# Design review: an antibody Fv against a molybdate transport regulator

The starting design is an antibody Fv that sits across helices and neighbouring loops of a bacterial molybdate transport system regulatory protein. The target sequence may represent just one domain of that protein.

Target: MIIRFKVWLELDGEPIISEGKYQLLKAIEEEGSILKAAEKLGLSYKRAHSQIKAMEERLGKPVVKRRKKKGAELTKLGRKLISEYERVLKEFERLVSGLPPLKLKE

Starting design: VH: EVQLVESGGGLVQPGRSLRLSCTASGFTVSDFKMDWVRQAPGKGLEWVAEIRLLGGVVHTEYAESVKGRFTISRDDSKSIVYLQMNSLRTEDTALYYCTRGPPNPNTEVNDPGVYVWGKGTTVTVSS VL: DIQMTQSPSSVSASVGDRVTITCRASQSIGALLNWYQQKPGKAPKLLIYKAEYLESGVPSRFSGSGSGTDFTLTISSLQPEDFASYFCQQLYGTPRTFGGGTKVEME

Structure prediction before any mutation:
């Protein structure tokens, strides 16, 4: 018996970041490029860019910024989003780890 | 059968590097939290590093005493977990164990995850 | 960091004795604590997970209790194979700290 959970963060009823967007932002931070991050995740550049744009529209601020020689990097807000998402994930992991073993029978 | 076999230990001078390997069999390495734990001669156990998935992303954490010097990594295709140890110090002298912890959350693995220990590989840092 | 204070550091005991070992955490860790047994020259072996649950194949003379900050491992009737060192480990946070260990030796 396994426990699964899903986490997404909302602002004023609008979804901001879920596991997929978290993975994309982490990949951008690691690769320094939206294109390379998209390739790593099996996404088209267009789809990755659209996910970033949706986050930015909902937040009203940039999450990713362009760098001439480096391609792309996260803004301070982008880094805060991934750190807060990770913090929430760690709390859910701790909750699940502390539960008694699940039993279907005696 | 689940097995963990460590290798790559040896005698080295301070300031040098070693890479430890943990060859895993009987399970998929990427489904579990994997750790390195060390034990200095005649001393207790010290957690060194862990590698796991957090939200589908590889996540690593380190003991403060090794942060910046040691890197845990894995090669899922070969079922090997590595510990790259740079800038070794005499206080890093220990028997190094590879351990398999619980499955990562939100995986399809239905193995309850027994903490499994290898036999260890010895690292001696002396001049 | 969460410190784990384990006591006693050693105990001399005879076969048949009741042995009690304690670990105290510097902050609440819920029930996220494991107990291990280690014999000389061997890797540690899990005895108890989540403070009170016995690992498969571990004799019922071993038991664990506690939550929050205070935890106890009890061996109800010591057997010859139980002379070994015992360690607790907290799994609440990183670093995943161990207690200093308790050596149980023949009187």
């Amino acid at each position: 018996m396994i426990i699964r959970f899903k986490v997404w963060l909302e602002l004023d009823g609008e979804p901001i970041i879920s596991e997929g967007k978290y993975q994309l932002l982490k990949a951008i931070e690691e690769e320094g490029s939206i294109l390379k991050a998209a390739e790593k995740l099996g996404l088209s550049y267009k789809r990755a860019h659209s996910q970033i744009k949706a986050m930015e529209e909902r937040l009203g601020k940039p999450v990713v910024k362009r760098r001439k020689k480096k391609g792309a990097e996260l803004t301070k807000l982008g880094r805060k989003l991934i750190s807060e998402y990770e913090r929430v994930l760690k709390e859910f992991e701790r909750l699940v780890s502390g539960l008694p073993p699940l039993k279907l029978k005696e | 059968e689940v097995q963990l076999v460590e290798s790559g230990g040896g005698l080295v001078q301070p300031g040098r590097s070693l890479r430890l390997s943990c060859t895993a069999s009987g399970f998929t390495v990427s489904d579990f939290k994997m750790d390195w734990v060390r034990q200095a001669p005649g001393k207790g156990l010290e957690w060194v590093a862990e590698i796991r998935l957090l939200g589908g992303v590889v996540h690593t954490e380190y003991a403060e005493s090794v942060k910046g010097r040691f890197t845990i990594s894995r090669d899922d295709s070969k079922s090997i977990v590595y510990l790259q140890m740079n800038s070794l110090r005499t206080e890093d002298t220990a028997l190094y164990y590879c351990t398999r912890g619980p499955p990562n959350p939100n995986t399809e693995v239905n193995d309850p995850g027994v903490y499994v220990w290898g036999k260890g590989t010895t690292v001696t840092v002396s001049s | 960091d969460i410190q784990m204070t384990q006591s006693p550091s050693s105990v001399s005991a005879s076969v048949g004795d009741r042995v009690t070992i304690t670990c105290r955490a510097s902050q609440s860790i819920g029930a996220l604590l494991n107990w291990y047994q280690q014999k000389p020259g061997k890797a540690p072996k899990l005895l108890i997970y989540k403070a009170e649950y016995l690992e498969s194949g571990v004799p019922s003379r071993f038991s664990g209790s506690g939550s929050g900050t205070d935890f106890t491992l009890t061996i109800s009737s010591l057997q010859p194979e139980d002379f070994a060192s015992y360690f607790c480990q907290q799994l609440y946070g990183t670093p995943r700290t161990f207690g200093g260990g308790t050596k149980v030796e023949m009187e």

Every verdict on binding comes from a prediction of the interface, so structures and outcomes alike are computed, not measured. Numbering runs sequentially along each chain and follows no antibody scheme. Binder residues are marked heavy or light, and all others belong to the target.

CDR-H2 lies against the target's helices. Heavy R52 forms a salt bridge with E93, heavy L54 rests against E86, L89 and K90, the backbone of heavy G55 hydrogen-bonds to Q23, and heavy V57 fits against Y22, Q23 and K26. From the framework, heavy E61 pairs with K90.

In CDR-H3, heavy P105 touches F5 and E93, heavy N106 engages R4 and F5, heavy E108 pairs with R4, and heavy N110 meets I2. Toward the target's C-terminus, light Y92 contacts R94, light L32 meets S97, light K50 hydrogen-bonds to the L99 backbone, and light Y53 leans on P101.

## 1. Heavy N106D

With heavy N106D, the Fv is predicted to bind far more weakly than the start. The asparagine lies against R4 and F5 and hydrogen-bonds to the F5 backbone. Aspartate has a similar shape but is charged and lacks the amide donor, which may break that bond. The mutant cannot be placed reliably on the target, so this explanation is tentative. The start remains the running best.

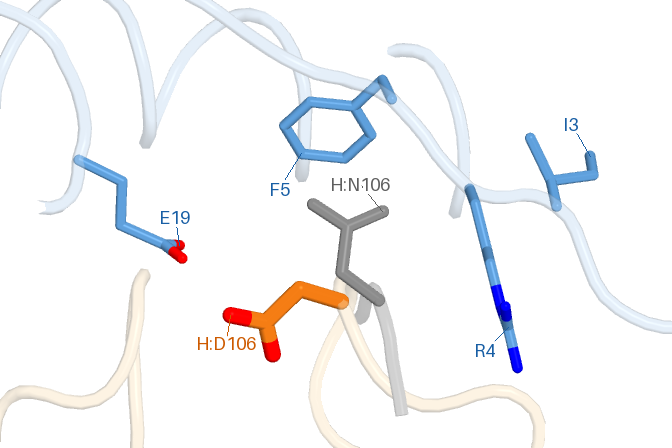
Heavy N106D overlaid on the earlier pose near target I3, R4, F5 and E19, with the old side chain gray, the new one orange and target residues blue. The close-ups each come from a single predicted structure, whose polar contacts are dashed; the description keeps to bonds found in a majority of the models.

## 2. Light Y53E

Light Y53E, in CDR-L2, leaves predicted binding about the same and is not kept. The tyrosine rests on P101, whereas glutamate only grazes it. Aromatic rings often sit well on proline, but this pairing appears to contribute little.

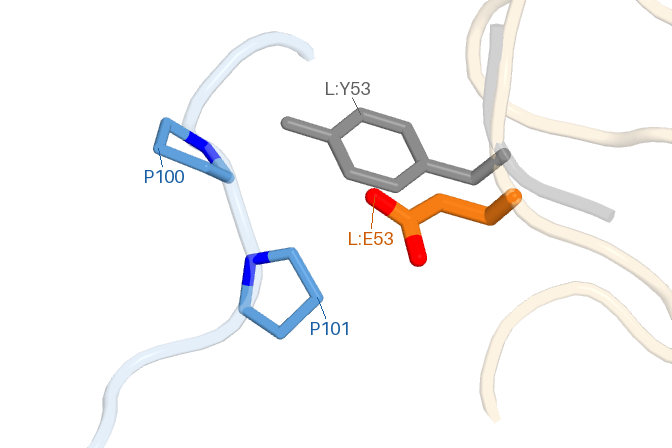
Light Y53E beside target P100 and P101.

## 3. Light A31N

The light A31N mutant is predicted to bind more tightly and becomes the running best. Alanine at this CDR-L1 position has no lasting contact with the target. Asparagine reaches G98, lying against it and hydrogen-bonding to its backbone. Glycine leaves its main chain accessible, which plausibly suits a short polar partner.

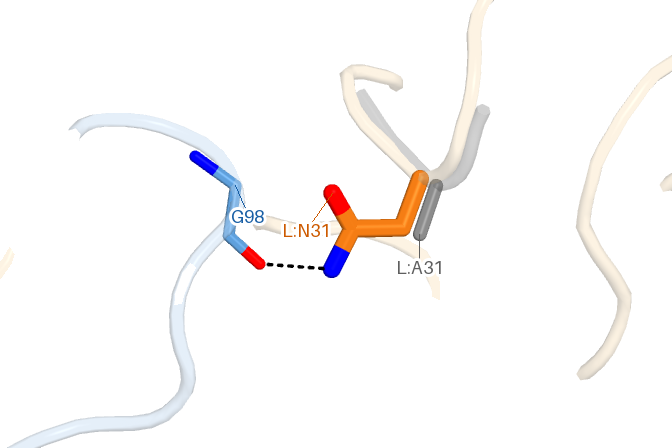
Light A31N beside target G98.

## 4. Heavy R52E

Heavy R52E is predicted to make the Fv bind far more weakly, so arginine stays. The salt bridge with E93 gives way to two negative charges close together, probably turning attraction into repulsion. Heavy H59 gains a hydrogen bond and packing with K90, but these do not make up the loss.

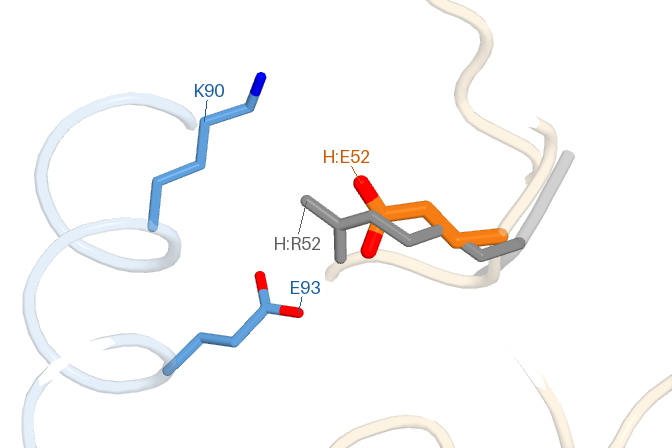
Heavy R52E with target K90 and E93.

## 5. Heavy G55H

The Fv carrying heavy G55H is predicted to bind more weakly and is set aside. Histidine preserves the backbone hydrogen bond to Q23 and adds contacts with F5, E19 and L89. Meanwhile K90 loses its contact with heavy L54 and engages heavy H59. The added bulk may shift a loop that prefers glycine, though the contacts alone do not settle the cause.

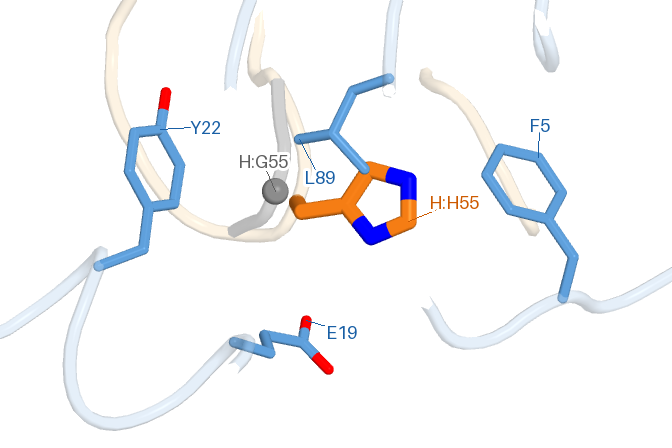
Heavy G55H among target F5, E19, Y22 and L89.

## 6. Light G93D

Light G93D gives a mutant predicted to bind more tightly, and it joins light A31N in the running best. Glycine at this CDR-L3 position only brushes R94, while aspartate forms a salt bridge with it. A negative partner for an arginine already held by light Y92 is a plausible source of the gain in this background.

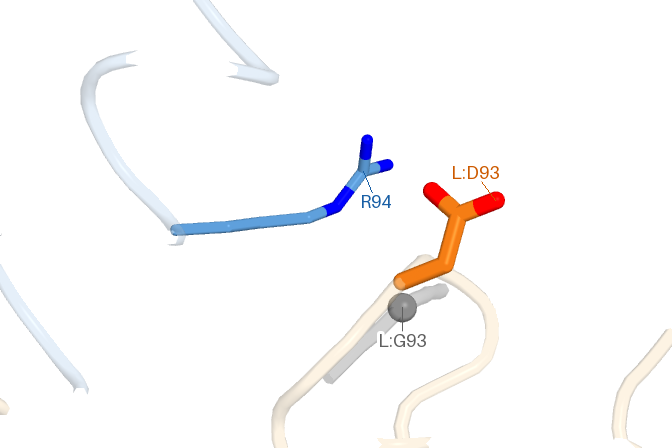
Light G93D beside target R94.

## 7. Heavy N110S

Predicted binding hardly moves with heavy N110S, and the replacement is not adopted. In the running best, the asparagine makes only glancing contact with M1, and the shorter serine has no consistent partner. This edge of CDR-H3 seems to bear little load.

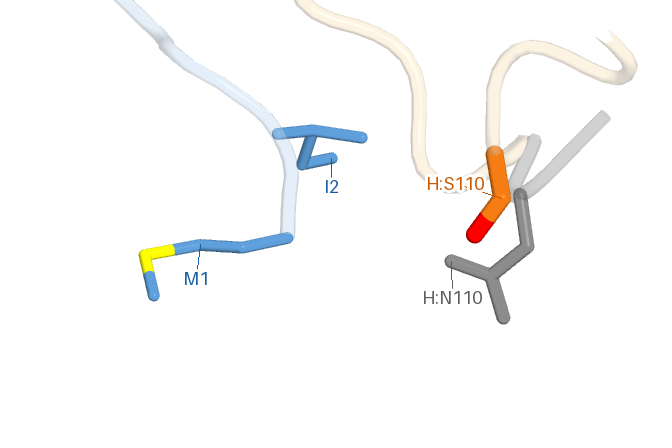
Heavy N110S near target M1 and I2.

## 8. Light L32H

The light L32H mutant is predicted to bind about as tightly as the running best, which keeps its leucine. Both side chains lie against R94 and S97. Histidine adds a hydrogen bond to the R94 backbone, and light K50 gains one to the S97 backbone. The cost of taking polar groups out of water may cancel the benefit.

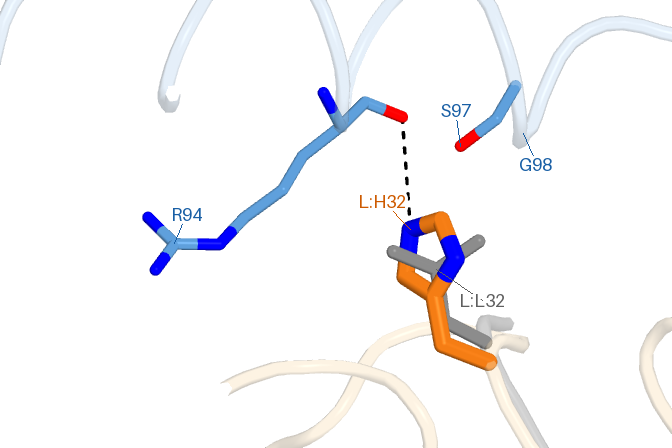
Light L32H with target R94, S97 and G98.

## 9. Heavy V57N

With heavy V57N, the design is predicted to bind more weakly, and valine is retained. Asparagine still meets Q23 and K26 but loses Y22, and elsewhere light Y53 loses contact with P100. A compact nonpolar side chain probably matches the tyrosine ring and the aliphatic stems of its neighbours better than an amide does.

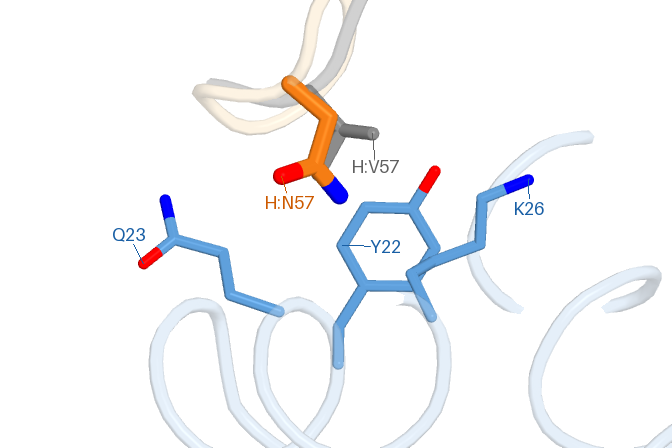
Heavy V57N with target Y22, Q23 and K26.

## 10. Heavy K33P

Heavy K33P, in CDR-H1, is predicted to make the Fv bind more tightly and is carried forward. Neither lysine nor proline holds a contact with the target, so the effect appears indirect. Heavy P105 trades F5 for V96, light K50 gains a hydrogen bond to the S97 backbone, and light Y53 leaves P100. Proline may stiffen the loop, or removing the lysine may let neighbouring loops settle, but the contacts cannot distinguish these ideas.

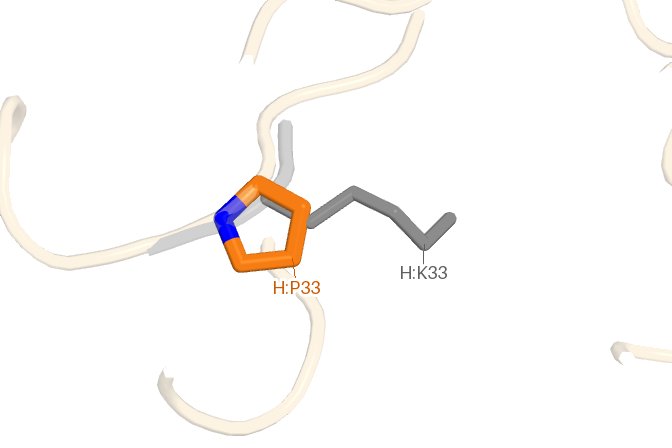
Heavy K33P, with no target residue near enough to show.

## 11. Light D93G

The reversal light D93G leaves predicted binding essentially unchanged, and the running best keeps aspartate. Glycine gives up the salt bridge with R94, and heavy P105 loses V96. Since aspartate helps in mutant 6, before heavy K33P is present, its benefit may depend on the background or be less secure than that comparison suggests.

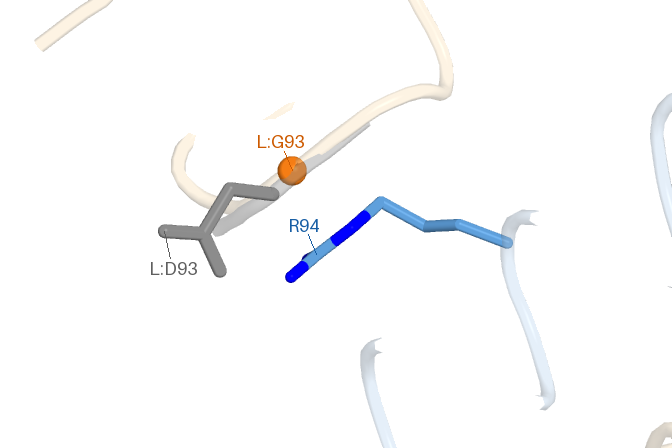
Light D93G beside target R94.

## 12. Heavy N106L

The heavy N106L mutant is predicted to bind more weakly and is dropped. Leucine keeps contact with F5 and reaches V96, but loses R4 and the hydrogen bond to the F5 backbone. Together with the aspartate result, this suggests that the position needs the neutral amide, which neither similar shape nor nonpolar bulk replaces.

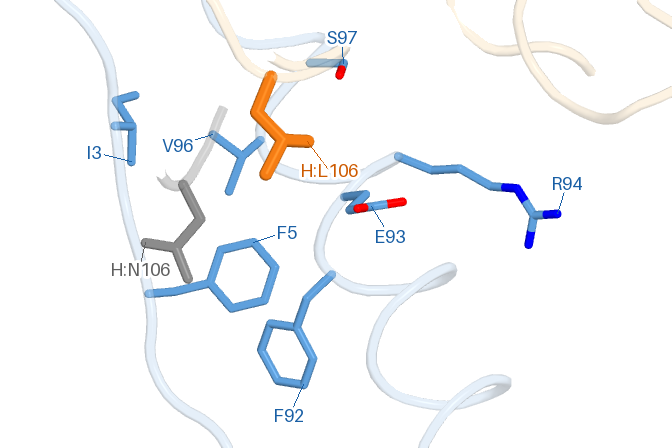
Heavy N106L, with the old binder overlaid on the new pose, among target residues including F5, E93 and V96.

## 13. Heavy R52H

Heavy R52H yields an Fv predicted to bind more weakly, leaving the running best as it is. Histidine, shorter than arginine and mostly neutral, loses E93 and finds no stable alternative. The salt bridge from heavy E61 to K90 and the bond from light K50 to S97 also disappear, while heavy H59 gains a hydrogen bond to Y22. Avoiding repulsion thus seems insufficient: E93 appears to need a positive partner that can reach it.

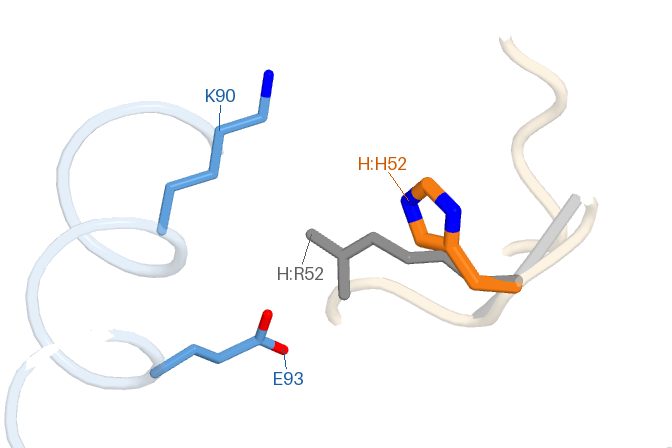
Heavy R52H with target K90 and E93.

## 14. Light D93N

Light D93N makes no appreciable difference to predicted binding and is not taken up. The salt bridge with R94 becomes a hydrogen bond from the neutral amide. As with the return to glycine, the charge looks dispensable in this background.

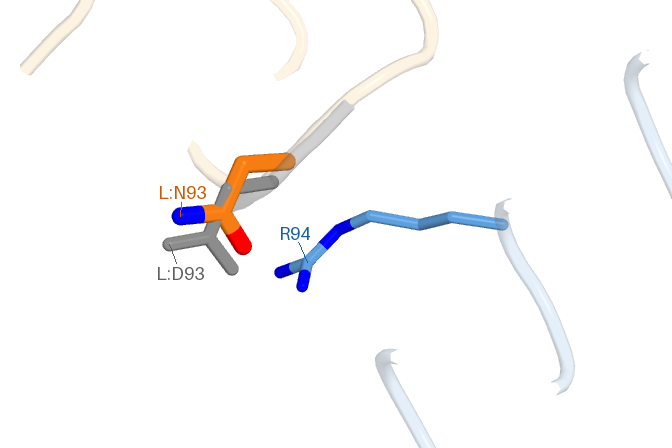
Light D93N beside target R94.

## 15. Light K50M

With light K50M, predicted binding stays level, and lysine remains in CDR-L2. Its hydrogen bonds to the S97 and L99 backbones are exchanged for methionine packing against G98 and L99. Here, where the target's helix runs into a loop, the two kinds of contact may be worth about the same.

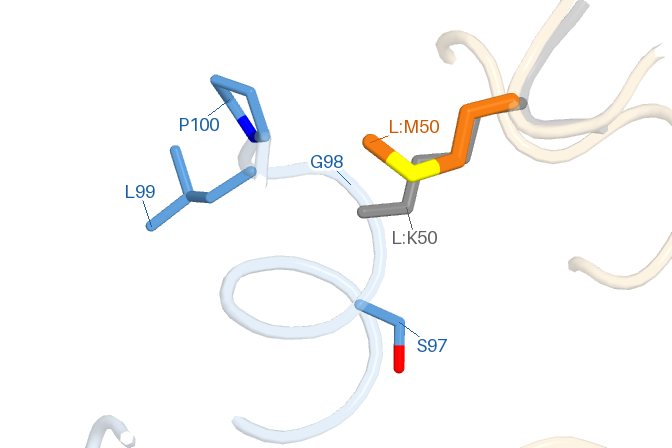
Light K50M alongside target S97, G98, L99 and P100.

## 16. Heavy V57D

The heavy V57D mutant is predicted to bind far more weakly and is discarded. Aspartate keeps K26, loses Y22 and Q23, and brings its negative charge close to E30. Heavy P105 also loses V96 and heavy N106 loses its packing with F5, although heavy G56 gains a backbone hydrogen bond to Q23 and light D93 settles against R94. Repulsion on top of lost nonpolar contact would explain a larger penalty than asparagine incurs.

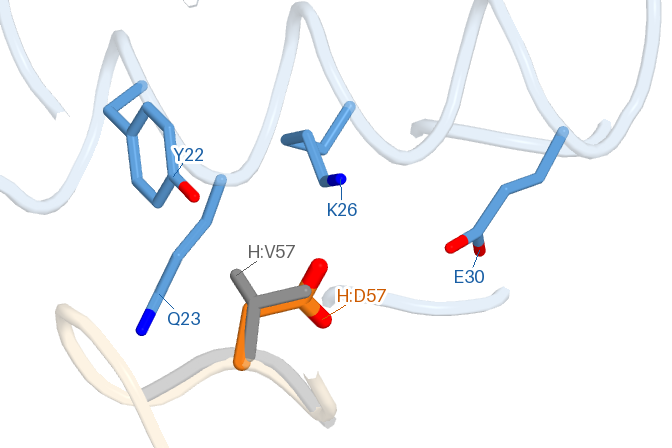
Heavy V57D with target Y22, Q23, K26 and E30.

## The best design and what the target favors

The best design overall carries light A31N, light G93D and heavy K33P. It is predicted to bind far more tightly than the start, and its interface is modelled with confidence.

Best design: VH: EVQLVESGGGLVQPGRSLRLSCTASGFTVSDFPMDWVRQAPGKGLEWVAEIRLLGGVVHTEYAESVKGRFTISRDDSKSIVYLQMNSLRTEDTALYYCTRGPPNPNTEVNDPGVYVWGKGTTVTVSS VL: DIQMTQSPSSVSASVGDRVTITCRASQSIGNLLNWYQQKPGKAPKLLIYKAEYLESGVPSRFSGSGSGTDFTLTISSLQPEDFASYFCQQLYDTPRTFGGGTKVEME

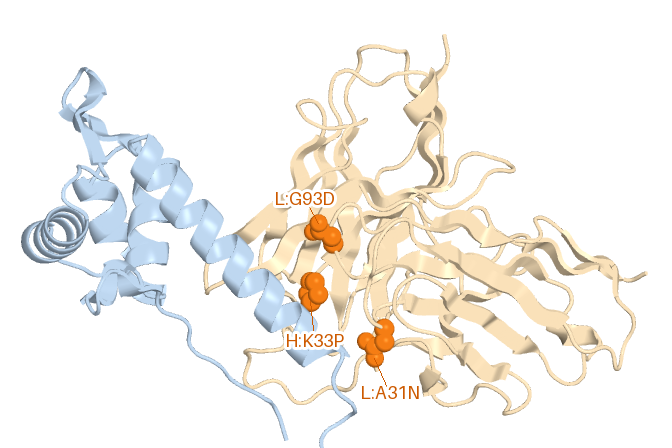
The whole final complex, with the target pale blue, the binder pale orange and side chains that differ from the start as orange spheres.

Among the positions tested, heavy 52, 57 and 106 appear to carry the interface. The predictions favor a long positive side chain at heavy 52 for E93, a compact nonpolar one at heavy 57 for Y22, Q23 and K26, and asparagine at heavy 106 for the F5 backbone. They also favor glycine at heavy 55, proline at heavy 33 and an amide at light 31 that reaches G98.

Aspartate at light 93 is a reasonable partner for R94, though glycine and asparagine do about as well once heavy P33 is present. Light 32, 50 and 53 and heavy 110 each tolerate the one replacement tried. The predictions argue against bulk at heavy 55, and most strongly against acidic side chains at heavy 52 near E93, heavy 57 near E30 and heavy 106 beside F5.